# Side-chain swaps in a nanobody against a cyanobacterial LSDAT protein

The starting design was a nanobody modelled against a mostly helical patch of an LSDAT prokaryote domain-containing protein from Cyanophyceae.

Target sequence: MKKFFSLSFPSGQTADAVQVDDFVNLPTALHDLGFQGSRPLLVLVGGASKVSEADLARLSLLFVEIIAPLVEELNADVVDGGTNAGVMKMMGQARRDINGTFSLIGVAAVGTVTLPNAVPTSSNTEALEPHHTHFVLVPGFNWGDESPWQARIASLLAKEAPSVTLLINGGEIALVDVMQNLKVGRTIVVIAGSGRLADEIAFARNHPESEAREKVAEVAGQSNLLLFDLSQPMSELAKLLRQQLTK

Starting nanobody: ELQLVESGGGLVQAGGSLTVSCAASGFTVSDMVMGWSRQAPGKERELVAMIEKSGKTIYADTVEGRFTISRDNAKNTLYLQMNSLKPEDTAMYYCVAFDINIEGGFLDLKLYWGQGTQVTVSG

Modelled complex:
């Protein structure tokens, strides 16, 4: 079953949305949502917790100066969790700030989000990010239930076009997201210096003798995991992402 | 209404010095993380200096030791003192303010940019 609708945000922005209940109808639902070709695709995973104000400022510039302009230049799609928090909020704001036209697609478990004109069903729901252009609402009541859907939707949207996952910061849900993307063979670019999970993975990668927890060590050992250190010039990240999105 | 207006750009010889200024209105310069970004023709913008609300300063490796960011709360102005200038420092220099608010667990982030001031280093 699939249900199409439009969202209107108080900011004046609109988005096209579909709610699906199984994987079988997913290709047709994405087609009818307007995704009929294929484009390079960036999957955005992570958070922005427990970082200094200076690091938040640097991350915001990374989105506005590098990520969003590159995505726009390459006519790429972006897939993330679609909520008004962390890196998803930074991505939506960057799209607004550059007057971007690229598709920004939020994939969220229906029970974890509050629609713009609805009353929150629990204190554990998050608002949708108003600068996302599309939403795919999937089954689930818990954060992380969307993770296998997000990875599959990204693959269905990209088809034979290149795709890459970018990890910034992140917690336990971001780890699930990273593993789902690795499972479908997508390269992960980890932003070392962005805190939490990203730093945990970067440390384990650079110190293979360390006794990292099992899932982090597994991720850090993958051949399709790349590190970018936030202390490096941001133009080098643009180069790396362009390489991944044009091969 | 937040506004940032840069001034003080111009032509300078390699090895010379120049100070650019950013007059702020609509907020107090010490209440935000502030910075200077630059963009050379055909290149990406590059953040070269930041000053935190606390006054702690952070510099890009390409300018550390040569550039100094500072602010004057009485004049509500941000400064970038540039010494030992090189031709590769030629760029449009932009003032940026980072309105970062984490009240009640909600991150609210806005960027405010000035129009820029041109610095050209010859020789």
């Amino acid at each position: 079953m699939k249900k199409f609708f439009s969202l209107s945000f108080p900011s004046g922005q609109t988005a096209d949305a579909v709610q699906v209940d199984d994987f079988v109808n997913l290709p047709t639902a994405l087609h009818d949502l307007g995704f009929q070709g294929s484009r390079p695709l960036l999957v955005l995973v992570g958070g922005a917790s427990k970082v200094s104000e200076a690091d938040l400022a640097r991350l915001s510039l990374l989105f506005v100066e590098i990520i969003a302009p590159l995505v726009e230049e390459l006519n790429a799609d972006v897939v993330d969790g679609g909520t008004n928090a962390g890196v998803m909020k930074m991505m939506g704001q960057a799209r607004r700030d550059i007057n971007g036209t690229f598709s920004l697609i939020g994939v969220a478990a229906v029970g974890t989000v509050t629609l713009p004109n609805a009353v929150p069903t629990s204190s554990n729901t998050e608002a949708l990010e108003p600068h996302h252009t599309h939403f795919v609402l999937v089954p689930g009541f818990n954060w992380g239930d969307e993770s296998p859907w997000q990875a599959r939707i990204a693959s269905l949207l990209a088809k034979e076009a290149p795709s890459v996952t970018l990890l910034i910061n992140g917690g336990e849900i971001a780890l699930v997201d990273v593993m789902q993307n690795l499972k479908v063979g997508r390269t992960i670019v980890v932003i070392a210096g962005s805190g939490r999970l990203a730093d945990e993975i970067a440390f384990a990668r650079n110190h293979p003798e360390s006794e990292a927890r099992e899932k982090v060590a597994e991720v850090a050992g993958q051949s399709n995991l790349l590190l970018f250190d936030l202390s490096q010039p941001m133009s080098e990240l643009a180069k790396l992402l362009r390489q991944q999105l044009t091969k | 209404e937040l506004q940032l207006v840069e001034s003080g750009g111009g032509l300078v010889q390699a090895g010379g010095s120049l100070t650019v200024s950013c007059a702020a209105s609509g907020f107090t310069v010490s209440d935000m993380v502030m910075g200077w970004s630059r963009q050379a023709p055909g290149k990406e913008r590059e953040l070269v200096a930041m000053i935190e609300k606390s006054g702690k300063t952070i510099y890009a490796d390409t300018v550390e030791g040569r550039f100094t960011i500072s602010r004057d709360n009485a004049k509500n102005t941000l400064y970038l003192q540039m010494n030992s200038l090189k031709p590769e420092d030629t760029a449009m220099y932009y003032c940026v303010a980072f309105d970062i608010n984490i009240e009640g667990g909600f991150l609210d982030l806005k960027l405010y940019w000035g129009q820029g001031t041109q610095v050209t280093v010859s020789g």

Residues are numbered sequentially along each chain, not by an antibody scheme. The nanobody's CDR3 loop laid F98, I100, L107, L109 and L111 across a surface including target L56, A57, S60, L61, V64 and M90. CDR1 and CDR2 sat by target E53, which formed a salt bridge with binder K53. Binder R45 and D108 made further salt bridges, to target E65 and K89 respectively. All structures and binding changes described here were computational predictions, not experimental observations.

## 1. I100L

The CDR3 swap I100L was predicted to bind worse than the start. Isoleucine had rested against target E53, L56 and A57, whereas the leucine variant could not be placed reliably. Since these side chains differ mainly in where they branch, shape may have mattered.

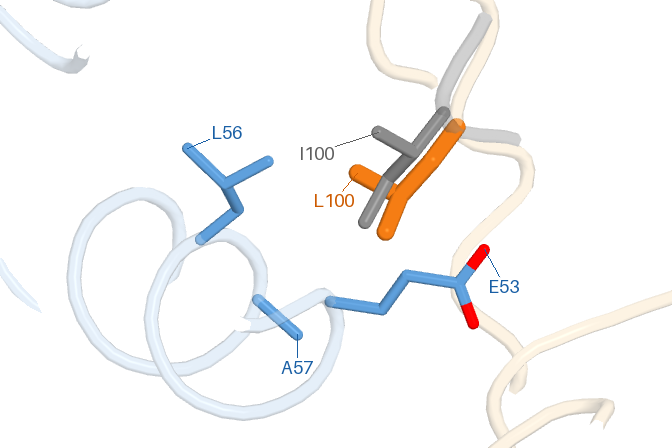
Binder I100L beside target E53, L56 and A57, with the old side chain gray, the new one orange and target residues blue. Dashes in these pictures mark polar contacts in a single prediction; the text goes by what most predictions agree on, which may be fewer bonds.

## 2. K53Q

In CDR2, K53Q was expected to hurt binding. Lysine had paired with target E53, and neutral glutamine cannot form such a salt bridge. Lost charge attraction was a plausible cause, although the variant's pose was uncertain.

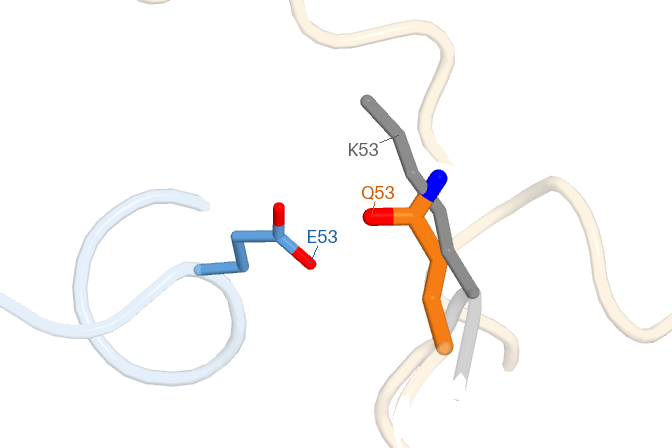
Binder K53Q beside target E53.

## 3. E52R

Reversing a CDR2 charge with E52R gave a variant predicted to bind worse. Glutamate had lain against target A54. Arginine might seem suited to the acidic target E53 nearby, but no dependable pose emerged to explain the result.

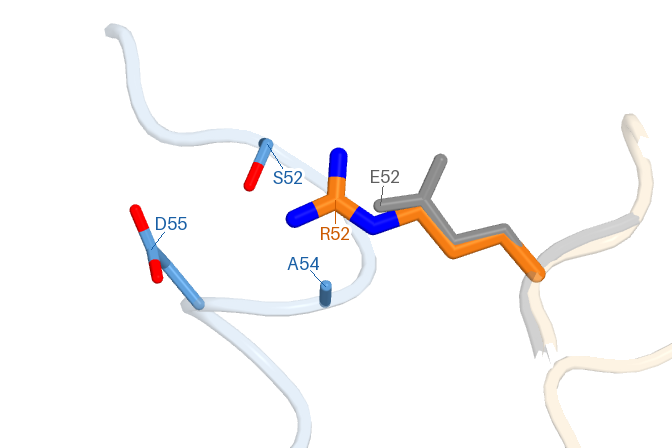
Binder E52R, overlaid on the earlier design's pose, near target S52, A54 and D55.

## 4. I58T

I58T, also in CDR2, was expected to help, and this variant became the running best. Isoleucine had only grazed target A54, while threonine formed a hydrogen bond with target R58. Giving an underused hydrophobic position a polar partner probably accounted for the gain. Elsewhere, binder L109 reached target L56, and binder L111 lost touch with target V64.

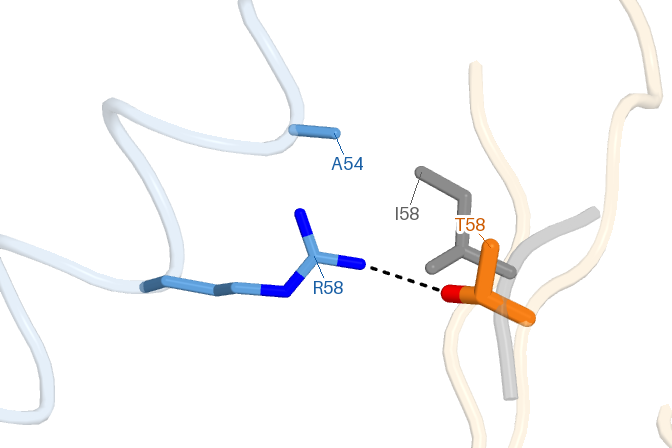
Binder I58T beside target A54 and R58.

## 5. L111I

With L111I added in CDR3, the nanobody was predicted to bind better. In the running best, leucine had leaned on target S60; isoleucine also reached L61 and V64, suggesting a closer fit to this hydrophobic stretch of helix.

Binder E52 gained a hydrogen bond to the backbone of target A54, while coming up against the like-charged target E53. Losses included the salt bridge from binder D108 to target K89 and the contact between binder L109 and target L56. The running best now carried I58T+L111I.

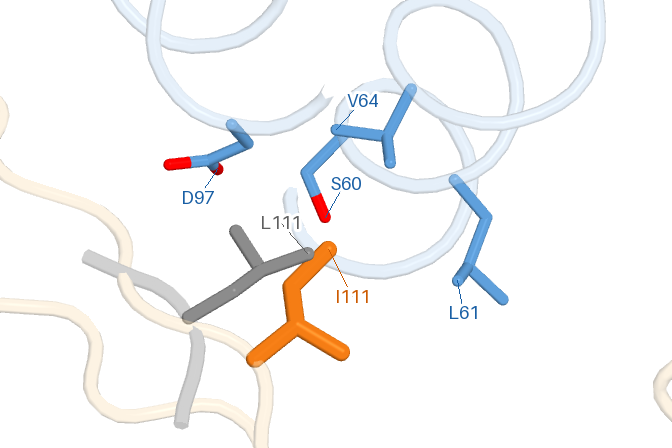
Binder L111I among target S60, L61, V64 and D97.

## 6. E52G

Removing the side chain with E52G was expected to hurt badly. Glutamate had touched target E53 and A54 and hydrogen-bonded to the A54 backbone. The glycine variant had no trustworthy pose, but the result suggested that those contacts outweighed any repulsion between the glutamates.

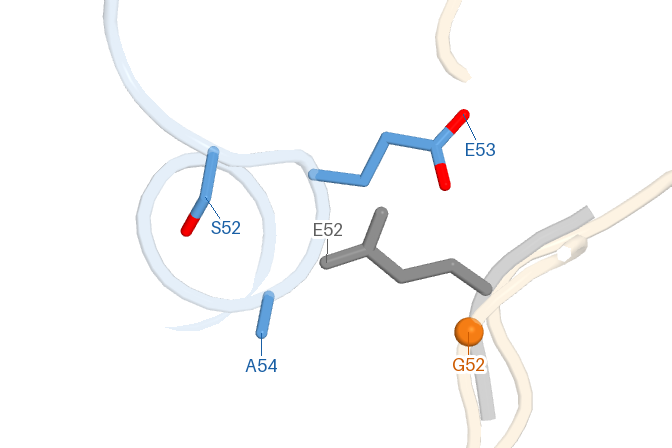
Binder E52G near target S52, E53 and A54.

## 7. I100Y

The I100Y variant was predicted to bind far worse. Tyrosine kept isoleucine's contacts with target L56 and A57, reached E53, and hydrogen-bonded to the backbone at E53 and A57. However, binder L109 lost its backbone hydrogen bond to target Q93. The bulky ring may have disturbed the seating of CDR3, so extra local contacts were a poor guide to the outcome.

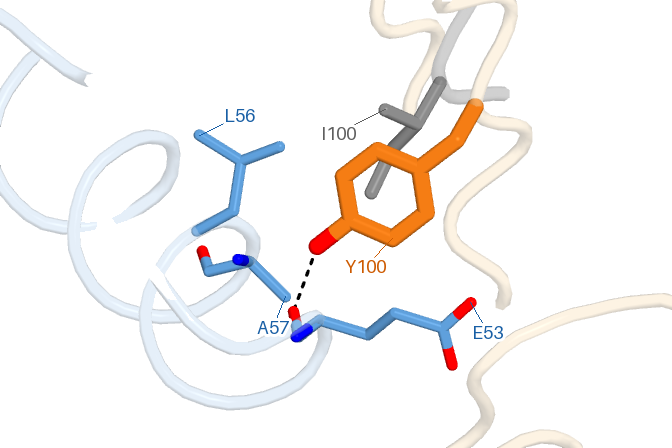
Binder I100Y beside target E53, L56 and A57.

## 8. K53L

K53L was expected to hurt. Like lysine in the running best, leucine touched target E53 and made a backbone hydrogen bond to it, and binder E44 even gained a hydrogen bond to the backbone of target S235. These contacts did not explain the decline, though leucine, like glutamine, removed a positive charge beside an acidic residue.

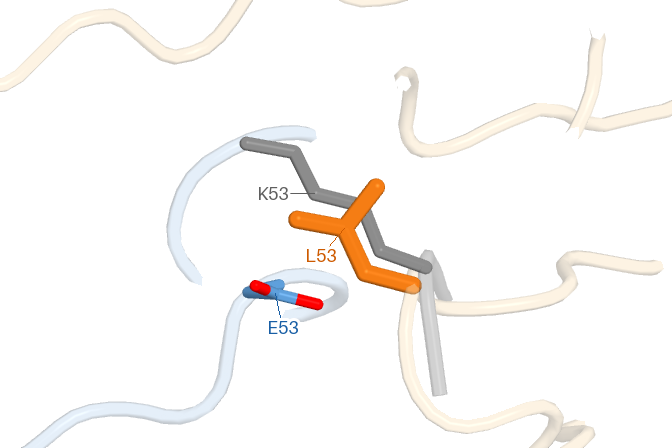
Binder K53L next to target E53.

## 9. K53R+F106N

Together, K53R+F106N were predicted to leave binding about unchanged, and the running best stayed as it was. Arginine kept the backbone hydrogen bond to target E53 and formed a salt bridge with it. In CDR3, phenylalanine had merely brushed target K89, and asparagine was similarly loose beside target N84, K89 and E126. The result fitted a preference for positive charge at binder position 53, although the swaps could have offset each other.

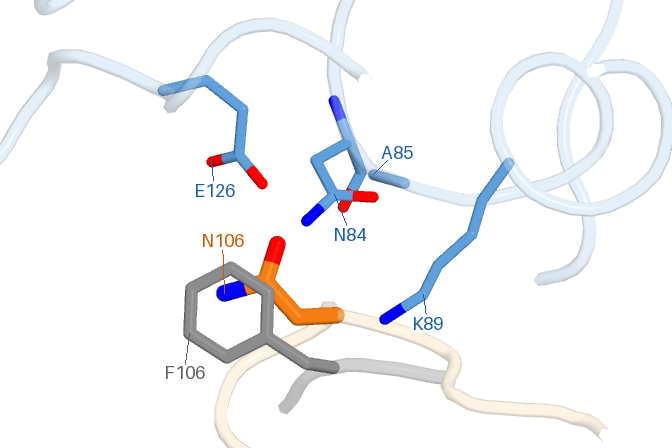
Binder F106N near target N84, A85, K89 and E126.

## 10. E52Y+L107E

The pair E52Y+L107E was predicted to bind much worse. Binder E52 had sat against target E53 and A54, and binder L107 had made a backbone hydrogen bond to target K89. The variant's placement was too uncertain to show what replaced these contacts. Either the large ring or the new charge in CDR3 could have been responsible.

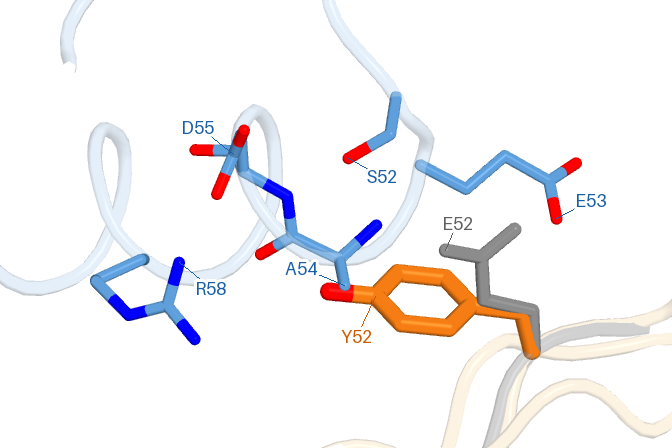
Binder E52Y, overlaid on the earlier design's pose, near target S52, E53, A54, D55 and R58.

## 11. F98S

Shrinking a CDR3 side chain with F98S was expected to hurt severely. The phenylalanine ring had covered target A57 and L61. Small, polar serine probably could not bury that nonpolar surface, and the variant yielded no reliable pose.

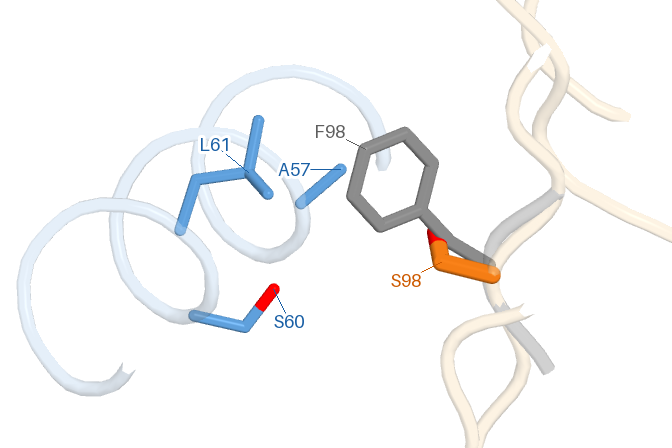
Binder F98S, overlaid on the earlier design's pose, beside target A57, S60 and L61.

## 12. E52W

With E52W, the nanobody was predicted to bind far worse. Tryptophan is much larger than glutamate and lacks its hydrogen-bond-accepting oxygens, so it may have been a poor match for the backbone at target A54. Its own contacts could not be established.

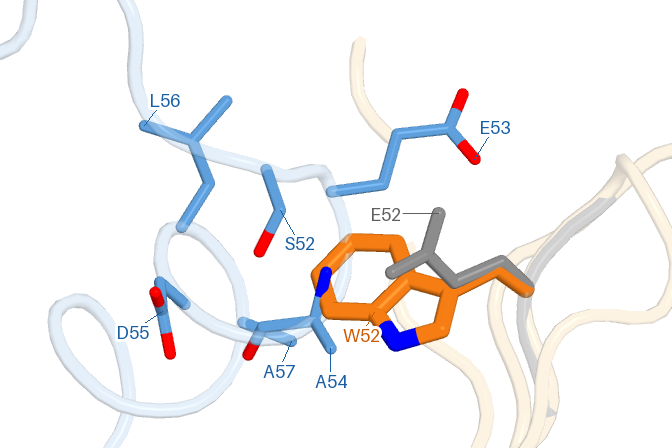
Binder E52W, overlaid on the earlier design's pose, along target S52 through A57.

## 13. M50D+F106D

Introducing aspartates through M50D+F106D was expected to hurt greatly. In CDR2, methionine had stretched across target A54 and R58, whereas aspartate scarcely reached A54. Nearby binder E52 lost its contact with target E53 and its hydrogen bond to target A54. Binder position 106 remained peripheral. The contacts pointed toward M50D, but neither swap was tested alone.

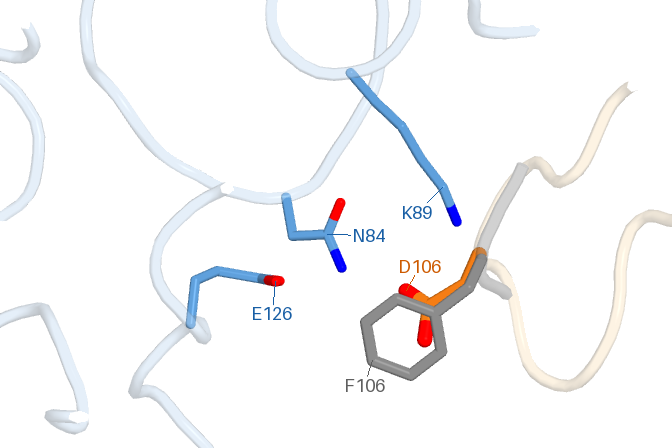
Binder F106D near target N84, K89 and E126.

## 14. E52N

The E52N variant was predicted to bind much worse. The shorter, neutral asparagine made no lasting contact with the target. Binder M50 also lost target R58, and binder K53 and L109 lost their backbone hydrogen bonds to target E53 and Q93. Added framework packing on target E65 evidently did not compensate. Glutamate may have helped to seat CDR2, which would fit the decline with every replacement tried.

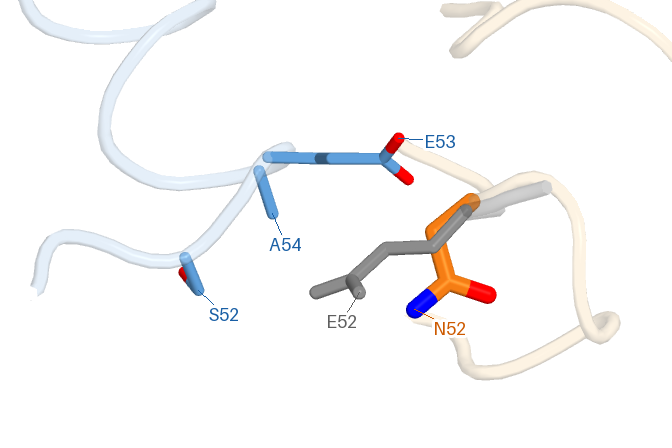
Binder E52N near target S52, E53 and A54.

## 15. V33T

In CDR1, V33T was expected to hurt. Threonine kept valine's contact with target E53 and added a hydrogen bond to it, and binder D108 regained its salt bridge to target K89. Binder I111, however, lost target L61. That loss, or the cost of stripping water from a hydroxyl, may have outweighed the polar gains.

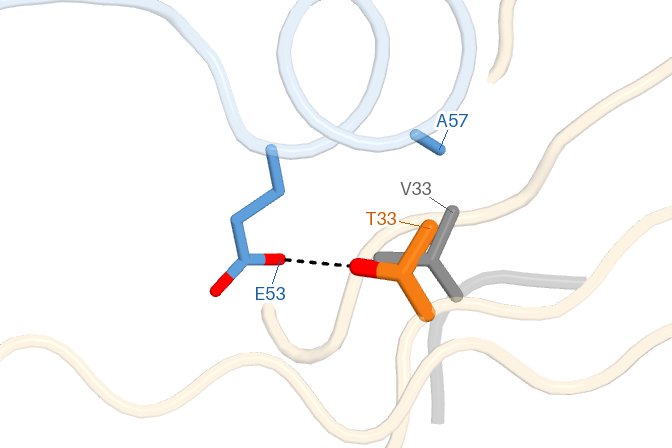
Binder V33T beside target E53 and A57.

## 16. F106N+L109I

The CDR3 pair F106N+L109I was predicted to bind far better, and both swaps were kept. Leucine had touched target S60 and M90 and made a backbone hydrogen bond to Q93; isoleucine instead settled against target L56 and S60. Asparagine only skimmed target N84 and K89, remaining peripheral like the phenylalanine before it. Binder E52 also eased away from the like-charged target E53, and binder R45 regained packing on target E65.

Closer helix packing and reduced repulsion were plausible reasons. F106N had appeared in a neutral pair earlier, hinting at a role for L109I, but no variant isolated either swap.

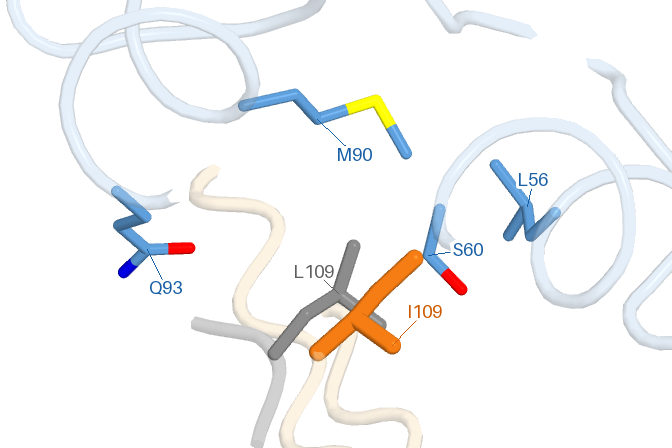
Binder L109I among target L56, S60, M90 and Q93.

## The resulting design and what the target favored

The best design overall carried I58T+F106N+L109I+L111I. Its interface was modelled with confidence, and it was predicted to bind far better than the start.

Final nanobody: ELQLVESGGGLVQAGGSLTVSCAASGFTVSDMVMGWSRQAPGKERELVAMIEKSGKTTYADTVEGRFTISRDNAKNTLYLQMNSLKPEDTAMYYCVAFDINIEGGNLDIKIYWGQGTQVTVSG

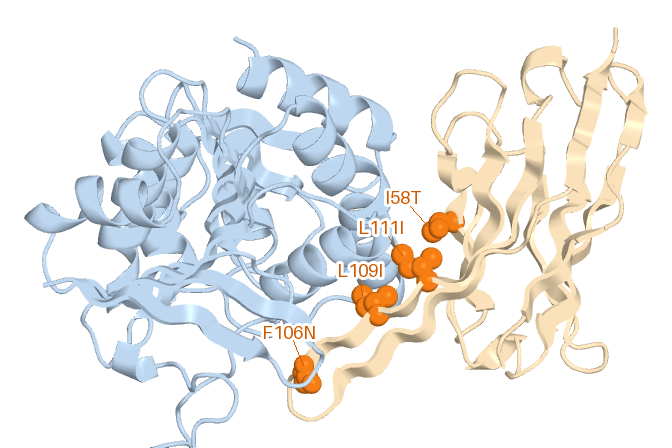
The whole final complex, with the target pale blue, the binder pale orange and side chains that differ from the start as orange spheres.

The predictions favored closely fitted hydrophobic side chains along the target helix bearing L56, A57, S60 and L61. On the binder, that meant phenylalanine at 98 and isoleucine at 100 and 111, with isoleucine at 109 favored in combination with asparagine at the peripheral position 106. Binder L107 covered target L56 and M90, framework L47 and W113 met target L61, and framework R45 paired with target E65.

Around target E53, A54 and R58, the preferred binder had valine at 33, methionine at 50, glutamate at 52, a positive charge at 53 and a hydrogen-bonding threonine at 58. The predictions argued against replacing binder E52, neutralizing K53, trading F98 for a small polar residue, reshaping I100 or making V33 polar. Acidic residues at binder positions 50, 106 and 107 also fared poorly, though only in paired swaps. An added hydrogen bond was favored where it put a nearly idle position to use, but not where it came from replacing a hydrophobic side chain already packed against the target.